Fitting an antibody to a Pseudomonas DUF1652 protein

This site on a DUF1652 domain-containing protein from Pseudomonas mixes exposed hydrophobic side chains with charges of both signs, spread over strands, loops and helices. A binder has to cover the greasy surface while compensating the polar groups for the water they lose.

The target sequence is: MHRLTAKIRSALPSDTPFALDVHDEVIELTISDPASSSVISRLLYQRHLENRGLLDTLVNDIQAELLRNRCGTY

The starting antibody Fv is: VH: EVQLQQSGTVLARPGTSVKMSCKASGYDFAFYIFHWVKQRPGQGLEWIGSIDPYDGHTNYKQKFKGKAKLTAVTSASTAYMEVNSLTNEDSAVYYCTRFDVPRQKIYWGQGTLVTVSA VL: DIQMTQTTSSLSASLGDRVTIGCRASQDVRSYLNWYQQKPDGAVRLLIYYASKLESGVPSRFSGSGSGTHFSLTISNLEQEDIGTYFCHQGFYLRHTFGSGTKLEIK

A model of the two together, with the target as the first chain:
């Protein structure tokens, strides 16, 4: 869990808070972006924490949505 | 582009087994969990189970434990499902799917029709 | 496991109508509720994800609402191409569950 927290923190701008809500096997990641007044929600399962490729894909997906939200396109 | 190509129609006799395939392309096969779904004619969708190609871990709906067997061959980017001891209740379209959990999107194969008749 | 309930199994409506299809989850799924359309030929298409977000390429006459355990799909200005079966899907828990579907017919 702390490795996931560190991975997410390092992938986001410092002004972008996030929260992890763990419910049984489910982890809900909520990212608040004050720069675009938007919220990004993502799910993963505890079993996914050992799949580095999936976690890298998740990080890239989040970064892409932050960029889209801040640019106001699509 | 994510594509899931399923094996062709099966005509089978009661008491036999069928093994169907789902070949994936357009993404890294081991990164996503596969799910299998059953749909009898005129009926809704019923989840059978899942397989994680990363480590081979499987989950089954209770009624399908011992009835369906899920496997995956990462080097061939292919998931398989075997359904044994076929009866008329097994006549259905079977879909393989890949669920993009973060984006909440299911990618569907085209389905494999299995018809069981004497 | 979690059950998804669609109480209406079939629905007959006229072109131009507004129809609403309900879905209830037996447990809280937050907003991880998705709506799919299955055409008569068996093809399945995502319409709405995360309860209310419209999938790319889906007409804006489709909309979704709800959170937690009660959800609805609304189709405004019904068109002939909307014939098919609509089902909800919860994506919160790993073990997928689907509503039994609501078949939409044009009278």
């Amino acid at each position: 869990m702390h490795r996931l927290t560190a991975k997410i923190r390092s992938a986001l701008p410092s002004d972008t808070p996030f929260a992890l809500d763990v419910h049984d096997e489910v982890i809900e990641l909520t990212i608040s972006d004050p720069a675009s007044s938007s919220v990004i929600s993502r799910l993963l399962y505890q079993r996914h924490l050992e799949n580095r490729g999936l976690l890298d894909t998740l990080v890239n997906d989040i970064q892409a949505e932050l960029l889209r939200n801040r640019c106001g396109t699509y | 582009e994510v594509q899931l190509q399923q094996s062709g129609t099966v005509l089978a006799r009661p008491g036999t087994s069928v093994k169907m395939s789902c070949k994936a392309s357009g993404y890294d096969f081991a990164f996503y969990i596969f799910h299998w779904v059953k749909q009898r004619p005129g009926q809704g969708l019923e989840w059978i189970g899942s397989i994680d190609p990363y480590d081979g871990h499987t989950n089954y709906k209770q009624k399908f434990k011992g009835k369906a067997k899920l496997t995956a061959v990462t080097s061939a980017s292919t998931a398989y499902m075997e359904v044994n001891s076929l009866t008329n209740e097994d006549s259905a379209v079977y879909y393989c799917t890949r669920f993009d959990v973060p984006r909440q999107k299911i990618y569907w194969g085209q389905g494999t029709l299995v018809t069981v008749s004497a | 496991d979690i059950q998804m309930t669609q109480t209406t199994s079939s629905l007959s409506a006229s072109l131009g109508d507004r129809v609403t299809i309900g879905c209830r989850a037996s447990q809280d799924v937050r907003s991880y509720l998705n709506w799919y359309q299955q055409k008569p030929d068996g093809a399945v298409r995502l319409l709405i994800y995360y309860a209310s977000k419209l999938e790319s390429g889906v007409p804006s006459r489709f909309s979704g609402s709800g959170s937690g355990t009660h959800f609805s799909l609304t189709i405004s200005n019904l068109e002939q191409e909307d014939i098919g079966t609509y089902f909800c899907h919860q994506g919160f828990y790993l073990r997928h569950t689907f509503g039994s579907g609501t078949k939409l017919e044009i009278k």

All structures and binding outcomes here are computed predictions, not assay results. Binder residues carry H: for the heavy chain or L: for the light chain, and target residues have no prefix. Numbering is sequential along each chain.

In the starting model, which is the first running best, H:Val101, L:Tyr32 and L:Phe92 gather around Leu43 on a target strand. L:Arg30 and L:Tyr32 engage Glu28, while H:Asp52 and H:Asp55 form salt bridges with the helical Arg47.

Change H:Pro102 to Lys and L:Leu94 to Glu, and the result is a far weaker predicted binder. The proline grazes the target around Arg42 and Leu58, and the leucine rests on Tyr45. The variant cannot be placed reliably on the target, and the effects of its two new charges cannot be separated.

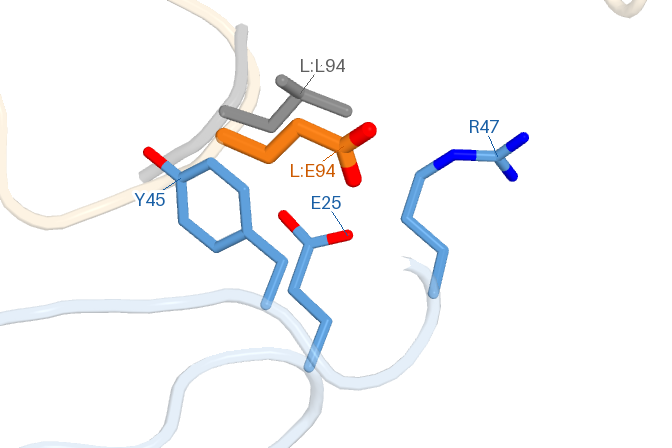
L:Leu94 to Glu is overlaid on the earlier pose near Glu25, Tyr45 and Arg47, with the old side chain gray, the new one orange and target residues blue. Dashes in these pictures mark polar contacts in a single prediction; the text goes by what most predictions agree on, which may be fewer bonds.

Judged against the running best, H:Arg103 to Gly with L:Phe92 to Ile confers greatly diminished predicted binding. The arginine has no lasting contact, whereas the phenylalanine covers His23, Val26 and Leu43. No dependable complex emerges, so a lost aromatic face and a floppier heavy loop both remain possible causes.

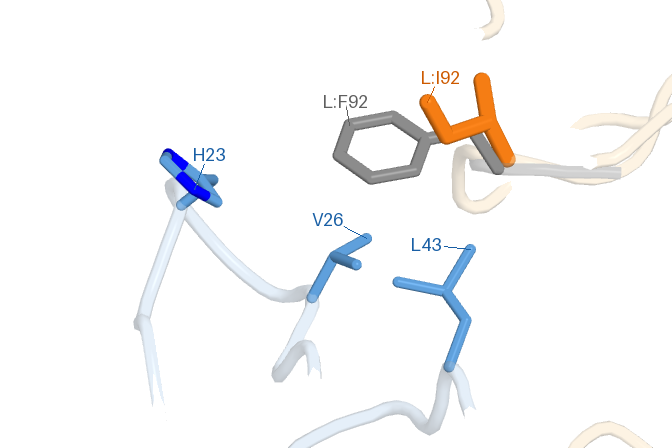
L:Phe92 to Ile is shown with His23, Val26 and Leu43.

With H:Val101 to Trp and L:Leu94 to His, the modelled binder appears to bind less tightly. The original residues lie against Leu43 and Tyr45 respectively. Tryptophan may be too bulky for the valine's place, though the new geometry is uncertain and the histidine could also contribute.

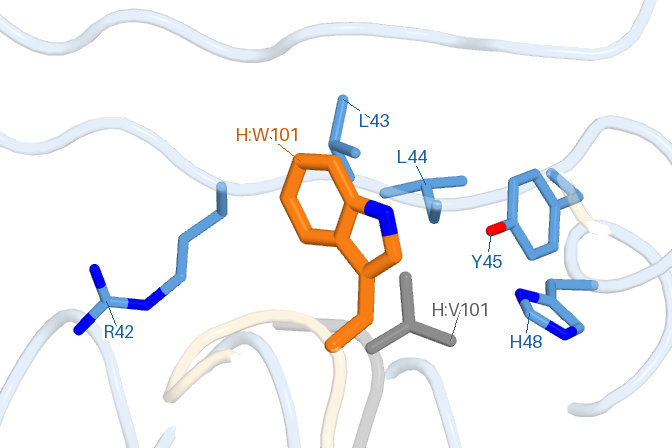
H:Val101 to Trp is overlaid on the earlier pose near Leu43, Tyr45 and His48.

The prediction for H:Phe31 to His, H:Tyr32 to Trp and L:Tyr32 to Lys is impaired binding. H:Phe31 sits on Gly53, H:Tyr32 has no regular partner, and L:Tyr32 hydrogen-bonds to Glu28 while covering Leu43. Lysine could in principle pair with Glu28 but offers no flat ring, and the variant's placement is unresolved.

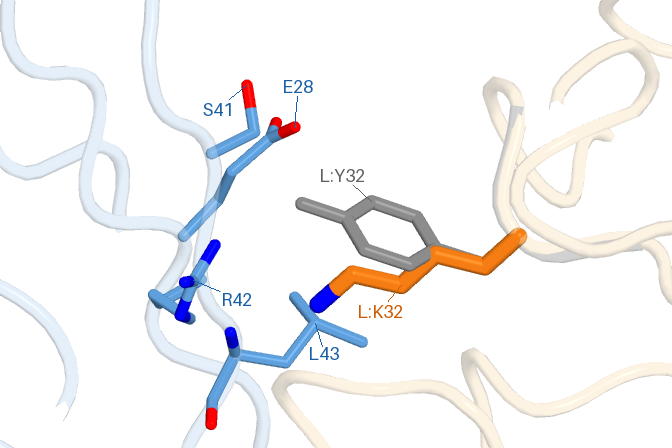
L:Tyr32 to Lys is overlaid on the earlier pose near Glu28 and Leu43.

Changing H:Ile33 to Asp and L:Phe92 to Tyr is predicted to enhance affinity over the running best, and both substitutions are carried forward. The aspartate only brushes His48, where the isoleucine was packed, and H:Val101 picks up that contact. The tyrosine keeps a ring on Val26 and Leu43 but no longer lies against His23. These modest shifts do not clearly explain the gain.

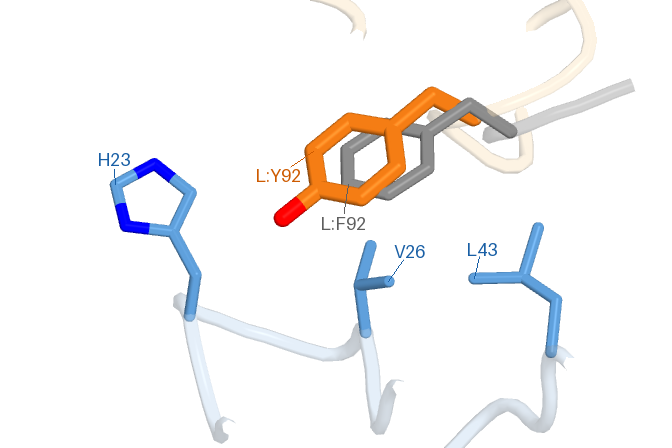
L:Phe92 to Tyr is shown with His23, Val26 and Leu43.

The computed interface for H:Phe31 to Trp, H:Arg103 to Ile and L:Tyr32 to Phe is likely worse than that of the running best. H:Phe31 by now spans Gly53, Leu54 and Thr57, but tryptophan keeps only Gly53. The isoleucine reaches Arg42. L:Phe32 still packs broadly, yet without a hydroxyl it forfeits hydrogen bonds to Glu28 and Ser41, a plausible cost. The salt bridge from L:Arg30 to Asp21 also disappears.

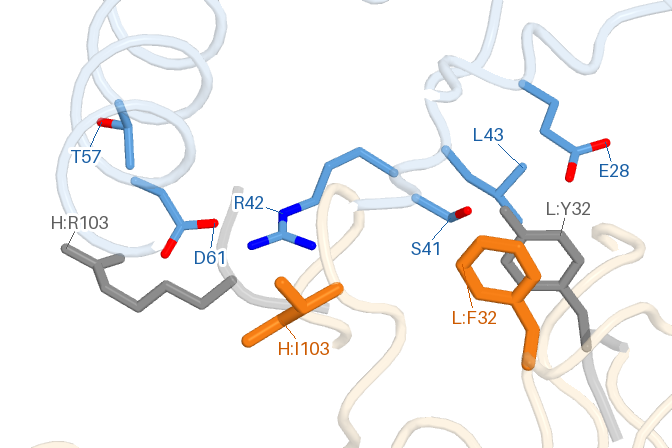
L:Tyr32 to Phe and H:Arg103 to Ile are shown with Glu28, Ser41, Arg42 and Leu43.

Swap H:Phe31 to Leu and L:Tyr32 to Glu, and the binder is expected to end up much weaker. Rings are removed from both the Gly53 helix and Leu43. Setting a carboxylate beside Glu28 probably adds repulsion, although there is no trustworthy structure to show it.

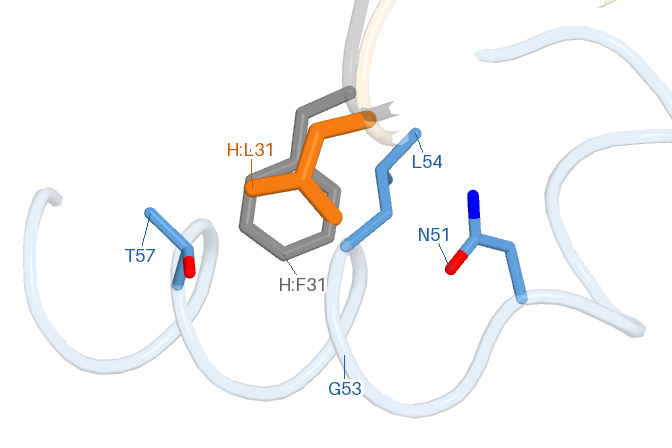
H:Phe31 to Leu is overlaid on the earlier pose near Gly53, Leu54 and Thr57.

Relative to the running best, H:Asp33 to Asn, H:Tyr54 to Asn and L:Tyr93 to Leu confer sharply diminished binding in the model. Beforehand, H:Tyr54 leans on Asn51 and L:Tyr93 on His23, while H:Asp33 skims Tyr45 and His48. Two rings and a charge vanish together and the binding geometry becomes unclear, so no single cause stands out.

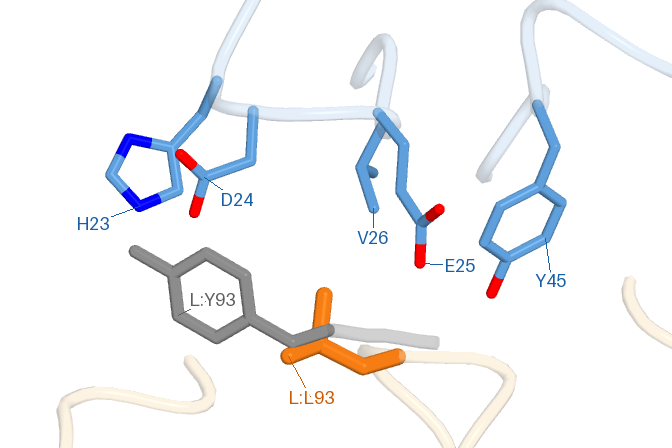
L:Tyr93 to Leu is shown with His23, Val26 and Tyr45.

With H:Arg103 to His, L:Tyr32 to Ile and L:Tyr50 to Gln, the binder is predicted to hold the target less tightly. The histidine gains hydrogen bonds to Arg42 and Asp61. However, neither light-chain replacement keeps steady contact, and losing the tyrosines' hold on Glu28, Ser41 and Leu43 seems to outweigh that gain.

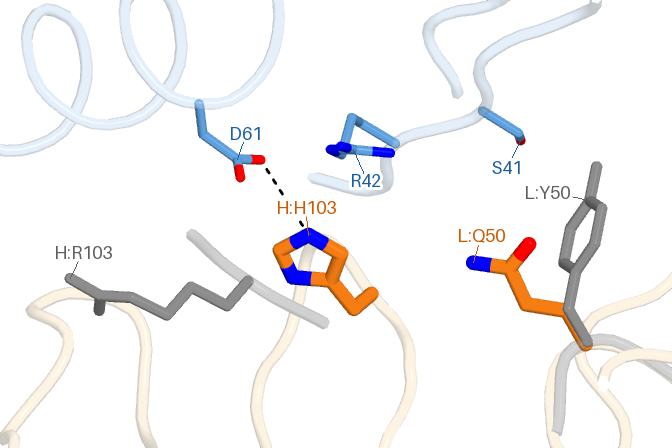
H:Arg103 to His and L:Tyr50 to Gln are shown near Ser41, Arg42 and Asp61, with the old binder overlaid on the new pose.

For H:Phe31 to Ser and L:Tyr32 to Glu, the model gives severely impaired binding. Serine is probably too small to replace the ring across Gly53, Leu54 and Thr57, and an acid again replaces a hydrogen-bond donor to Glu28. This variant also lacks a well-defined placement.

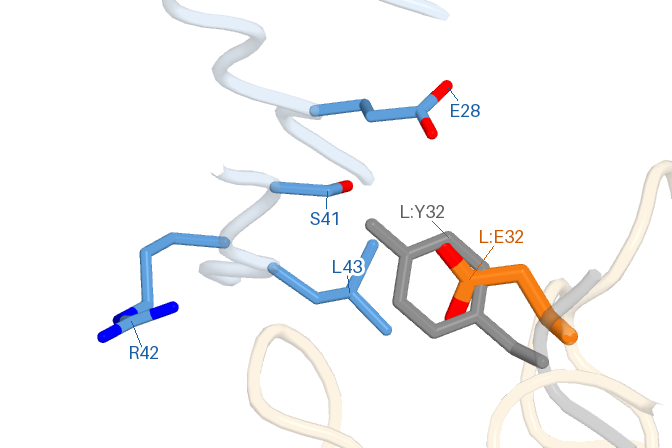
L:Tyr32 to Glu is overlaid on the earlier pose near Glu28, Ser41 and Leu43.

Together, H:Ala30 to His, H:Asp52 to Arg and L:Gly91 to Asn are predicted to reduce affinity greatly. The alanine makes no stable contact, the aspartate grazes His48, and the glycine backbone hydrogen-bonds to Tyr45. An arginine near Arg47 could be repelled, but without a reliable complex that remains conjecture.

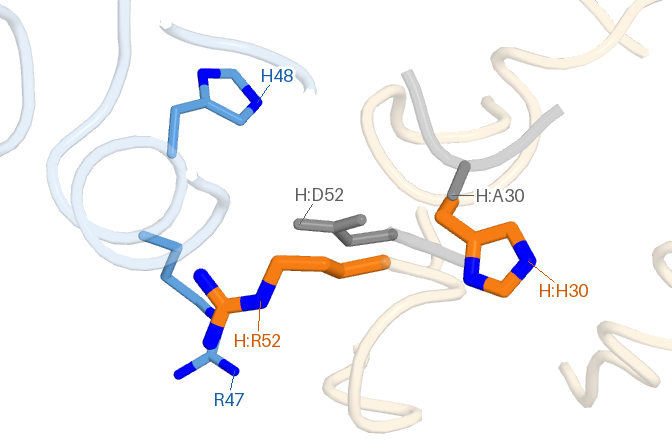
H:Asp52 to Arg and H:Ala30 to His are overlaid on the earlier pose near Arg47 and His48.

The modelled interface for L:Tyr50 to Trp, L:Gly91 to Glu and L:Tyr93 to Val is likely poorer than that of the running best. Tryptophan spreads over Ser41, Arg42 and Leu43, and the glutamate preserves the backbone bond to Tyr45. Ser41, though, loses its hydrogen bonds from L:Tyr50 and L:Tyr32, and valine gives up His23. Other contacts come and go, leaving the cause ambiguous.

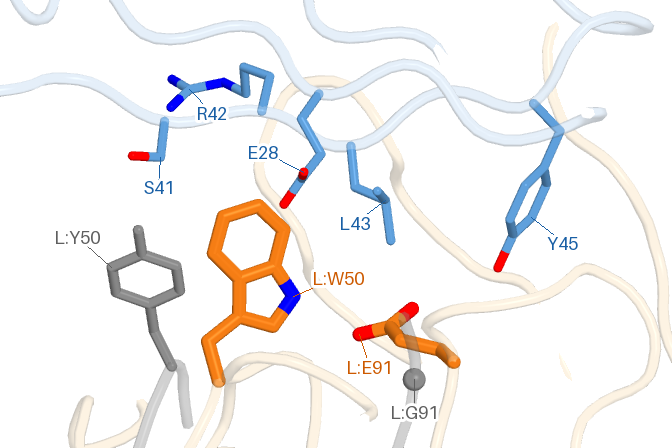
L:Tyr50 to Trp and L:Gly91 to Glu are shown with Ser41, Arg42, Leu43 and Tyr45.

Change H:His57 to Tyr and L:Leu94 to Glu, and the result is a stronger predicted binder, which becomes the running best. The tyrosine lies against Arg47 as the histidine did. The glutamate stays on Tyr45, adds a backbone hydrogen bond there and forms a salt bridge with Arg47, which may offset the like charge of nearby Glu25. The same glutamate fared badly alongside H:Pro102 to Lys, suggesting that the lysine or the earlier background was responsible.

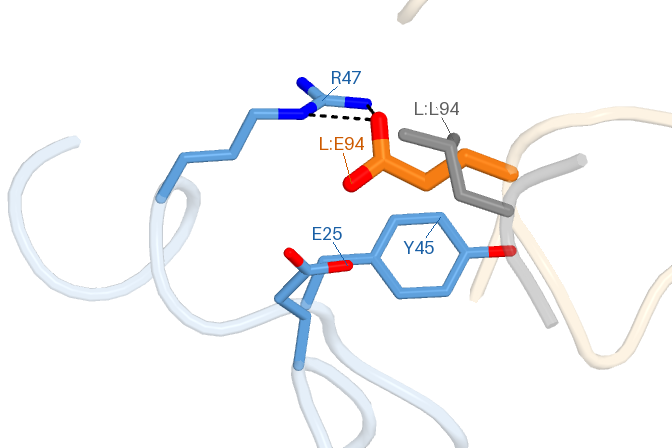
L:Leu94 to Glu is shown with Glu25, Tyr45 and Arg47.

Judged against the running best, H:Arg103 to Thr, L:Tyr50 to Ser and L:Tyr93 to Leu confer greatly improved predicted binding, and all three are kept. Threonine trades a salt bridge with Asp61 for packing against Arg42. Serine lets go of Ser41, and leucine retains only the backbone bond to Tyr45. Removing a positive charge near Arg42 might help, but the contacts, mostly losses, do not account for so large a gain.

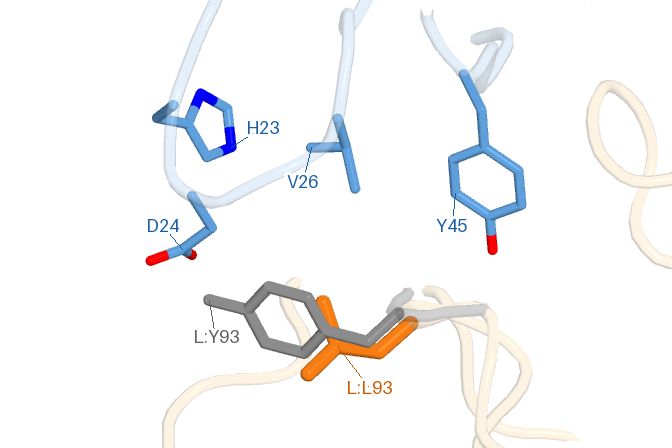
L:Tyr93 to Leu is shown with His23, Asp24, Val26 and Tyr45.

With H:Pro102 to Arg and L:Tyr32 to His, the modelled binder appears to bind far less tightly. Arginine keeps the main-chain hydrogen bond with Leu43 and the contact with Leu58, while exchanging Arg42 for Leu44. Histidine reproduces the tyrosine's contacts with Glu28 and Leu43. The contacts thus explain little. Losing proline's rigidity or adding a positive charge may matter, as may the smaller light-chain ring.

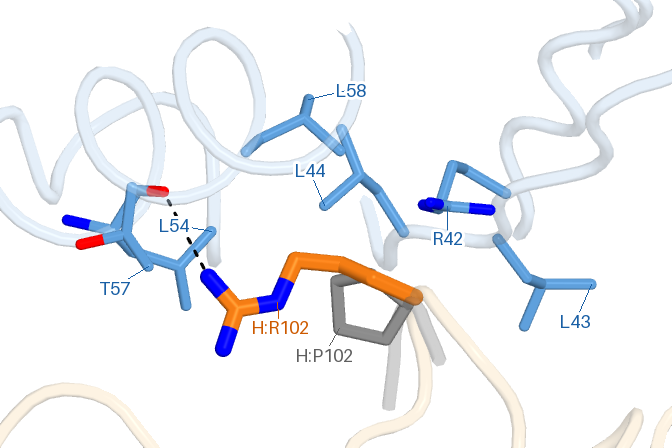
H:Pro102 to Arg is shown with Arg42, Leu43, Leu44 and Leu58.

The best design overall carries H:Asp33, H:Tyr57, H:Thr103, L:Ser50, L:Tyr92, L:Leu93 and L:Glu94. It is predicted to bind far better than the start, with a confidently modelled interface.

Its sequence is: VH: EVQLQQSGTVLARPGTSVKMSCKASGYDFAFYDFHWVKQRPGQGLEWIGSIDPYDGYTNYKQKFKGKAKLTAVTSASTAYMEVNSLTNEDSAVYYCTRFDVPTQKIYWGQGTLVTVSA VL: DIQMTQTTSSLSASLGDRVTIGCRASQDVRSYLNWYQQKPDGAVRLLIYSASKLESGVPSRFSGSGSGTHFSLTISNLEQEDIGTYFCHQGYLERHTFGSGTKLEIK

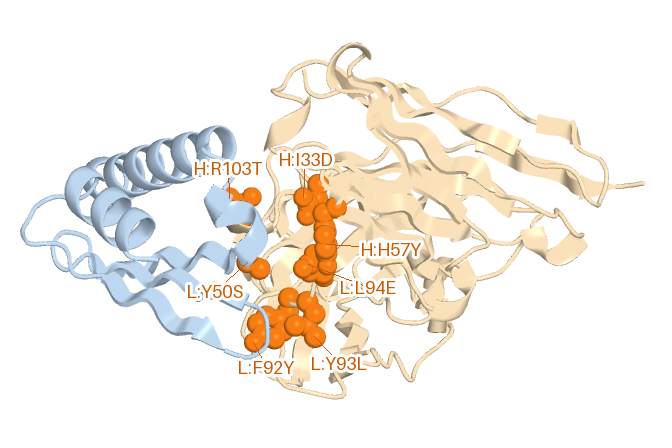
The whole final complex shows the target in pale blue and the binder in pale orange, with side chains that differ from the start as orange spheres.

The predictions favor a hydrophobic cover over Leu43, made of compact H:Val101 and the rings of L:Tyr32 and L:Tyr92. These tyrosines also supply hydrogen bonds, the first to Glu28 and the second to His23 and Asp24. Around Arg47 the favored pattern is acidic, with salt bridges from H:Asp33, H:Asp52 and L:Glu94 and the ring of H:Tyr57 alongside. Aromatic H:Phe31 and H:Tyr54 cover the stretch from Glu50 to Leu54, while backbone hydrogen bonds tie H:Pro102 to Leu43 and the third light-chain loop to Tyr45.

The predictions disfavor variants that replace L:Tyr32 or H:Phe31, or put a positive charge in place of H:Pro102 or H:Asp52, although no substitution is tested alone. They accept smaller, neutral side chains at H:Thr103, L:Ser50 and L:Leu93, where more contact does not necessarily mean better predicted binding.